# A nanobody interface on a DUF6968 protein

The target is a small DUF6968 domain-containing protein from Gammaproteobacteria. The site considered here combines a β-strand, the face of a neighbouring helix and a few nearby residues.

Target sequence: MKRAIVKARFDAISIEGEQLTVKIAIRAPEPDPKSAGGDWRCKVKLDGLGNKTFIYGVDALQALSLALKFVESELRAFTDAGWHFYLPGCPDHPVDMAACYFPQL

Starting nanobody (VHH): QVQLVESGGGLVQAGGSLRLSCAASGSLGDVLNMGWYRQAPGKQRELVATINSGGTTLYADSVKGRFTISRDNAKNTVYLQMNSLKPEDTAVYYCRHQAQEYFFLVDYWGQGTQVTVSS

Backbone model:
């Protein structure tokens, strides 16, 4: 059973006060066993968002990079819907996910 | 060449209902997210609803309880059931598909369908 190389947990609270725990797990990029061309895949699990999928790339770096872009995209959907993120159990400490985790350089 | 085609818009009285649908006219990669956005004149495009590949939905607060998003994965089609429509819902509605096109995450957008709610 393969371990995640990334694990993170946040609380998400909507404007109306609905609360979810969001758990993010990313497994190490691996060769895609179904690819004759030597492509790679990276498994992403987003508990609380109900999503579990592989993100593909030409190599390990690209698969991981695109997996992170997918995570950013999923979290942005929540902020676009009016949800706010917090450190676990810390409703007084908001986290700006884009600024803290997905900054533009 | 992939195109998203919206249908089901139109003119409706306040309190009425419309059902929007959006289908792809070509072959897509794995579609991870589908959604509906809207843009009223002079305003920025805003999220209405999204649905991910696992079926989890998100709604803008202004439409919760009135609108329902759904998807048919076999047909790569997304739907928006709009009930209890208000004049504030008047906008052009755009569908979005986010697909994994082998080595890219690609957003596809429709050209939009007008929804007009009269009082």

All structures and verdicts on binding are computed, and none has been measured. Numbering runs sequentially along each chain and follows no antibody scheme. Substitutions are always in the nanobody, and each variant is built on and compared with the baseline, the best design so far.

## CDR3 and its neighbouring loops

The starting nanobody has no reliable placement on the target, so its residues have no contacts to assign. The first variant, L32Q/L58S/F103Y, adds polarity to CDR1, CDR2 and CDR3 respectively. It is predicted to bind worse, and its placement is also uncertain.

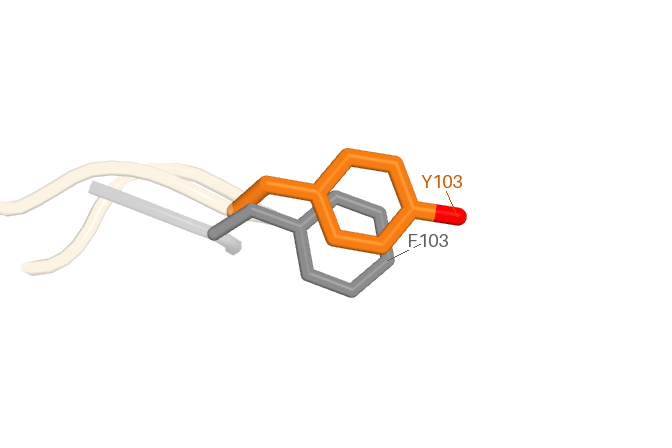
F103Y, with the old binder overlaid on the new pose, the old side chain gray and the new one orange; target residues, blue in these close-ups, are too distant to appear. Dashes in these pictures mark polar contacts in a single prediction; the text goes by what most predictions agree on, which may be fewer bonds.

N33D/L58N/F103P/L105Y puts an acid in CDR1, an amide in CDR2, and proline and tyrosine in CDR3. The calculation disfavors it, and no dependable pose emerges to explain why.

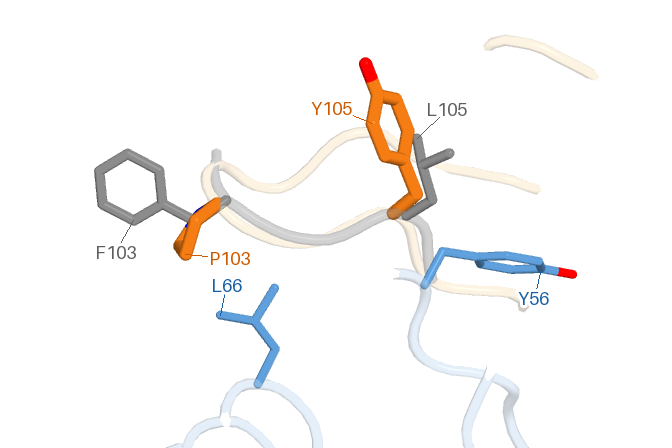
L105Y and F103P near target Y56 and L66, with the old binder overlaid on the new pose.

Y59D/Q100N/F103W/L105Y adds an acid to CDR2, shortens a CDR3 amide and brings in larger aromatics. The set is predicted to diminish binding, with the nanobody still unplaced.

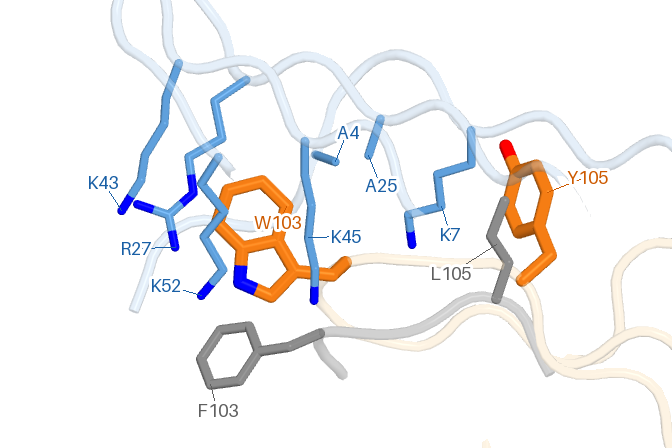
F103W and L105Y with target A4, K7, A25, R27, K43, K45 and K52, the old binder overlaid on the new pose.

D30R/F103P reverses a CDR1 charge and constrains the CDR3 backbone. This pair is disfavored too, and yields no trustworthy contacts.

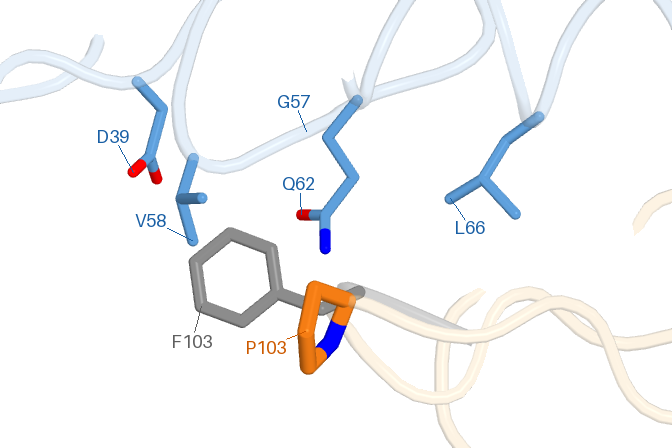
F103P beside target D39, G57, V58, Q62 and L66.

L32F/S53W/L58N/F103I adds rings to CDR1 and CDR2, makes position 58 polar and removes a ring from CDR3. Predicted binding is worse, and the pose stays unresolved.

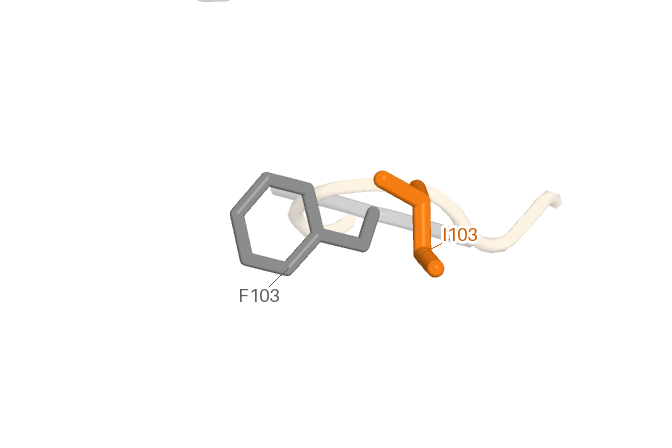
F103I, with the old binder overlaid on the new pose and no target residue in range.

S53F/Q98H/F103Q/F104L gives CDR2 a phenylalanine, while CDR3 gains a histidine and loses both of its phenylalanines. The calculation disfavors the exchange without settling on an orientation.

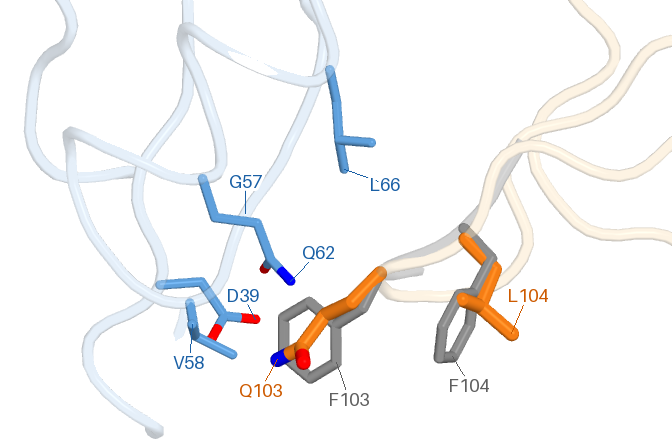
F103Q and F104L beside target D39, G57, V58, Q62 and L66.

L32I/Y102M shifts the branch point of a CDR1 side chain and replaces a CDR3 ring with flexible methionine. It is expected to bind worse, again with no clear docking geometry.

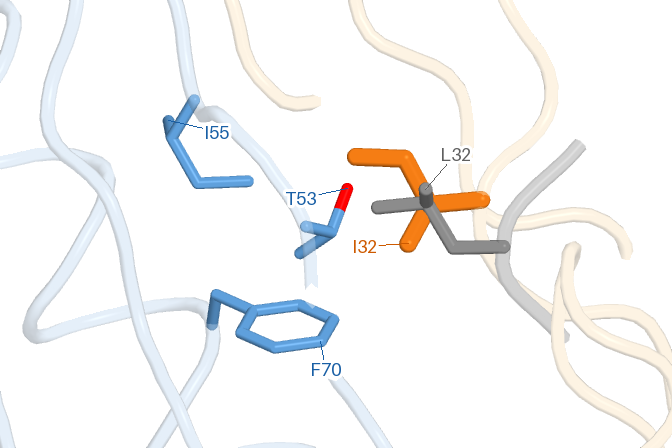
L32I with target T53, I55 and F70.

S53D/L58Y/Q98E/Y102K introduces two acids, a lysine and a tyrosine across CDR2 and CDR3. These are predicted to diminish binding, and no charge pairing can be reliably assigned.

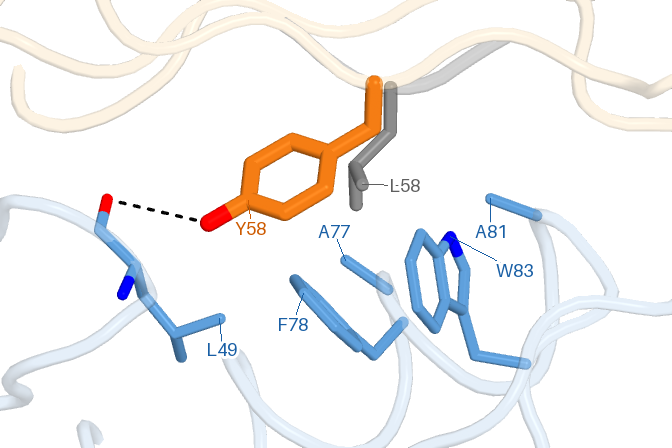
L58Y with target L49, A77, F78, A81 and W83.

N33D/L58N/Q98E makes the loops more acidic and less hydrophobic. It too is disfavored by the calculation, with a pose too doubtful to interpret.

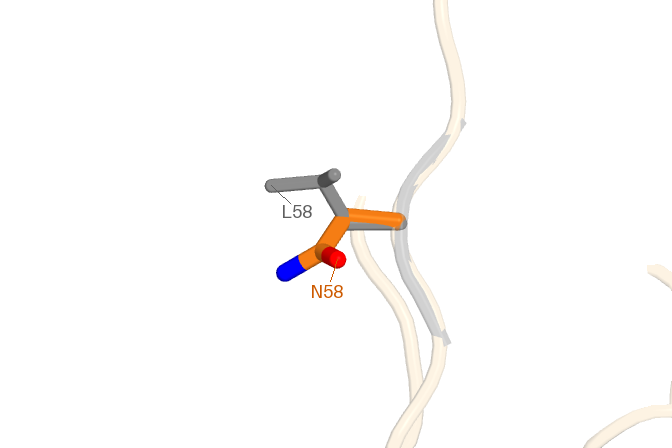
L58N, with the old binder overlaid on the new pose and no target residue nearby.

N52K/Q98N/F103L adds a positive charge to CDR2 and trims two CDR3 side chains. Predicted binding is about unchanged. Placement remains uncertain, and the starting sequence is still the baseline.

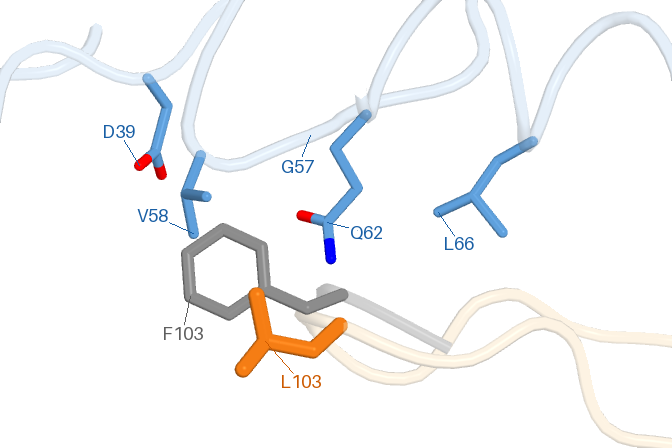
F103L beside target D39, G57, V58, Q62 and L66.

## The target strand and nearby S73

D30R/T56A/T57L/Y102G reverses the CDR1 charge, replaces two CDR2 threonines with nonpolar residues and removes a CDR3 ring. None of the old residues has an assignable contact. The modelled interface improves greatly, and this variant becomes the baseline.

The nanobody now has a defined pose. Its R30 lies against target Y56 and hydrogen bonds to target T53 and the backbone of F54. Binder A56 rests on target G50, while L57 and G102 make no consistent contact. Arginine suits a surface that mixes an aromatic ring with hydrogen-bond acceptors, and glycine may give CDR3 room to settle. No substitution can be credited alone, however, and D30R was disfavored when paired with F103P.

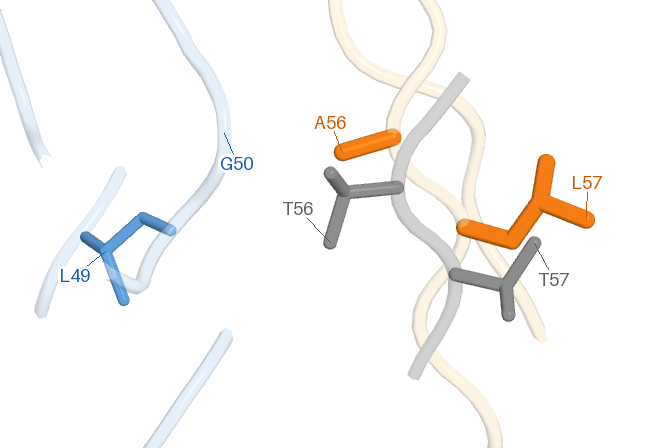
T56A and T57L beside target L49 and G50.

Q98T/Q100M alters two CDR3 glutamines. Q98 hydrogen bonds to target S73, and Q100 both leans on target Y56 and bonds to its backbone. The variant is predicted to bind far worse and loses its defined pose. Threonine may be too short to reach S73, and methionine cannot reproduce an amide's hydrogen bonding, so either or both could be responsible.

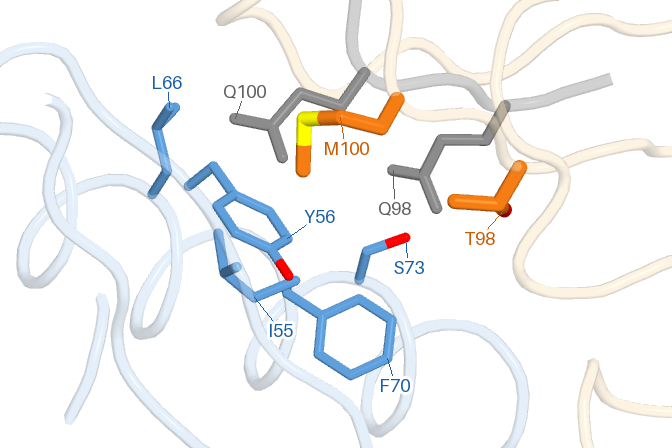
Q100M and Q98T with target I55, Y56, L66, F70 and S73.

G54N/Q98R/Q100N changes the same glutamines along with CDR2 G54, whose backbone hydrogen bonds to target N51. The set is predicted to boost binding and is carried forward.

R98 keeps the bond to target S73, N100 keeps the packing and backbone bond at target Y56, and N54 bonds to the backbone of target K52. Elsewhere, new hydrogen bonds join binder N52 to the target G50 backbone, the binder D61 backbone to that of target A81, and the binder F103 backbone to target Q62. In exchange, binder R30 and N33 lose their bonds to target F54 and E74 respectively, and binder L47 leaves target D80. Keeping hydrogen-bonding side chains in CDR3 while adding one in CDR2 plausibly lets the whole nanobody seat better.

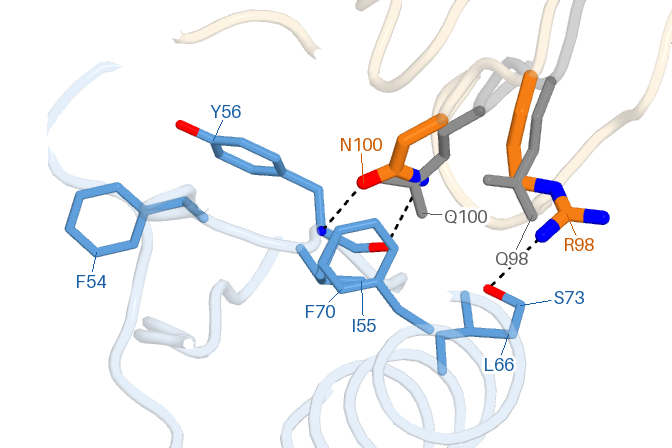
Q100N and Q98R with target F54, I55, Y56, L66, F70 and S73.

R30W/N54D/Y59H/R98Y involves all three loops. In the baseline, R30 lies on target Y56, N54 bonds to the target K52 backbone, Y59 grazes target A81 and R98 bonds to target S73. The modelled interface deteriorates sharply.

Most contacts survive. W30 stays on Y56 and bonds to target T53, D54 keeps the K52 bond and meets target N51, H59 still brushes A81, and binder L47 returns to target D80. Y98 touches S73 but no longer hydrogen bonds to it. That loss may matter, as may removing two positive charges while adding a negative one.

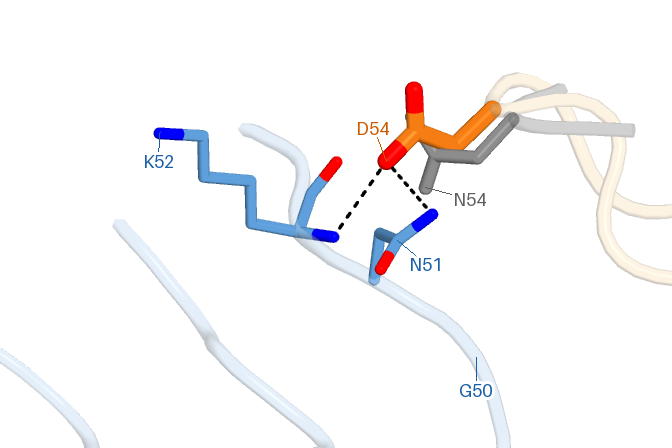
N54D beside target G50, N51 and K52.

R30Y/G102A replaces the arginine on target Y56 and adds a methyl group to G102, which only skims target Y56 and G57. The calculation strongly disfavors it.

Y30 retains the Y56 contact and bonds to target T53, while A102 lightly touches target Y56, G57, V58 and Q62. These contacts do not explain so large a drop. CDR3 may need glycine's backbone freedom, or position 30 may need its charge, since both variants with an aromatic there fare poorly.

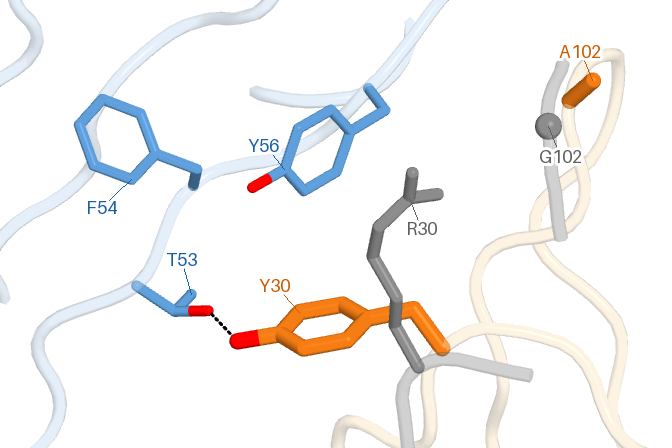
R30Y and G102A with target T53, F54 and Y56.

## The interface rim and the target helix

G29E/V106I adds an acid to CDR1 and slightly enlarges a CDR3 side chain. Neither old residue has a lasting contact with the target. The variant is favored by the calculation and becomes the baseline. E29 and I106 make no lasting contact either, so the benefit may be indirect, perhaps through loop shape.

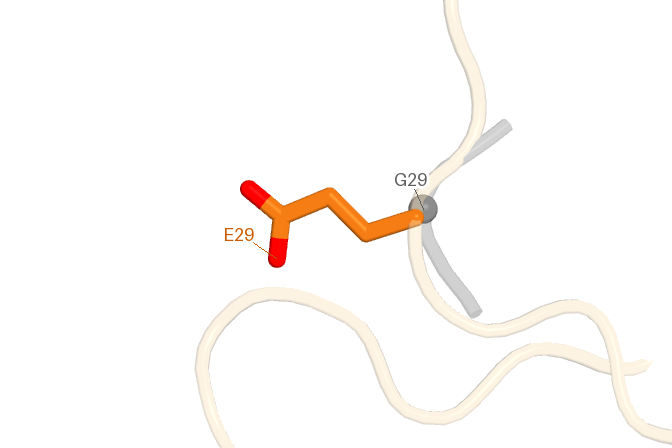
G29E, with no target residue near enough to draw.

N54D/L58N/L105N changes the asparagine bonded to the target K52 backbone and two leucines on the helix. Binder L58 covers target A77, F78 and A81, and binder L105 sits against target L66, K69 and F70. Predicted binding falls steeply, and the nanobody can no longer be placed reliably. Asparagine is close to leucine in size, but burying its amide against these largely nonpolar patches is probably costly. N54D may also contribute.

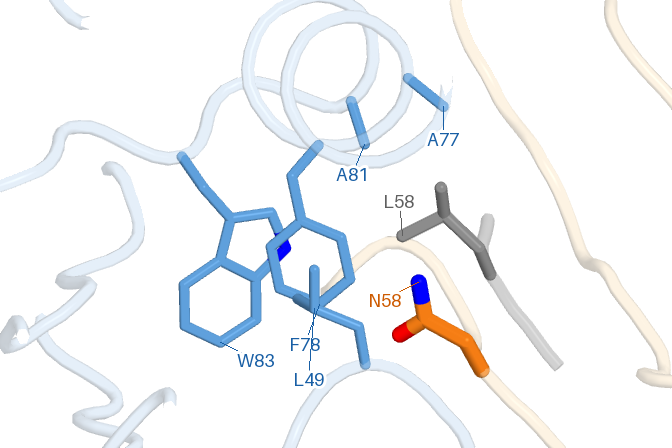
L58N with target L49, A77, F78, A81 and W83.

N54S/L58I shortens the side chain bonded to target K52 and rebranches the one covering target A77, F78 and A81. The variant is predicted to bind much worse.

S54 keeps the backbone bond and binder N52 gains contact with target N51, but I58 retains only F78. Isoleucine, which branches closer to the backbone, seems to fit this patch less well than leucine, although its effect cannot be separated from that of N54S.

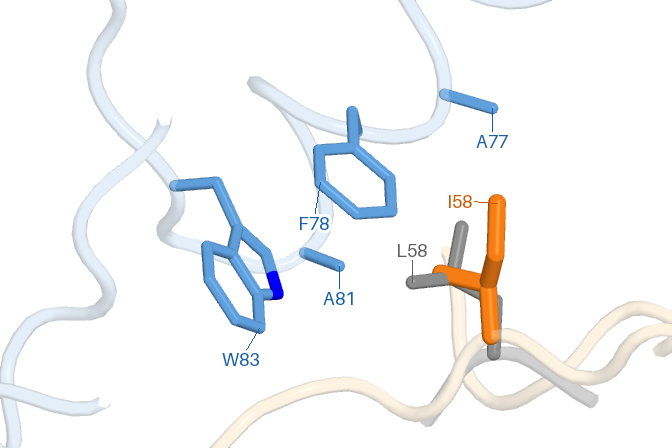
L58I with target A77, F78, A81 and W83.

## The interface as a whole

The best design carries G29E/D30R/G54N/T56A/T57L/Q98R/Q100N/Y102G/V106I. It is predicted to bind far better than the start, with a confidently modelled interface.

Its sequence: QVQLVESGGGLVQAGGSLRLSCAASGSLERVLNMGWYRQAPGKQRELVATINSNGALLYADSVKGRFTISRDNAKNTVYLQMNSLKPEDTAVYYCRHRANEGFFLIDYWGQGTQVTVSS

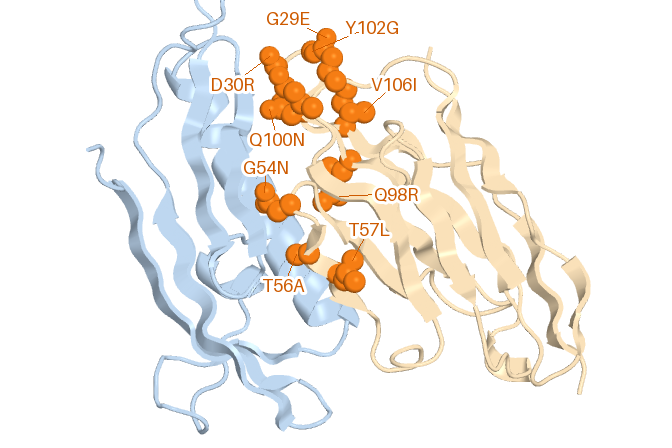
The whole final complex, with the target pale blue, the binder pale orange and side chains that differ from the start as orange spheres.

The predictions favor a binder that meets the target helix with nonpolar side chains and the strand backbone with polar ones. On the helix, binder L58 covers A77, F78 and A81, binder L105 covers L66, K69 and F70, and framework L47 touches A77. Binder L32 bridges target I55 and F70. Along the strand, binder N52, N54 and N100 offer amides to the backbones of G50, K52 and Y56 respectively, and the binder's small A56 fits against G50.

The favored design also has arginine at 30 to lie on target Y56, a long hydrogen-bonding side chain at 98 to reach target S73, and glycine at 102. At the edges, binder F103 rests on target D39 and G57 and bonds through its backbone to Q62. Framework D61 contacts target I15 and A81, despite lying near the like-charged target E16.

The calculations argue against asparagine at 58 or 105, isoleucine at 58, aspartate or serine at 54, aromatics at 30, alanine at 102, and side chains that give up the hydrogen bonds at 98 and 100. Every one of these was tried alongside other substitutions, so each preference is an inference from combinations.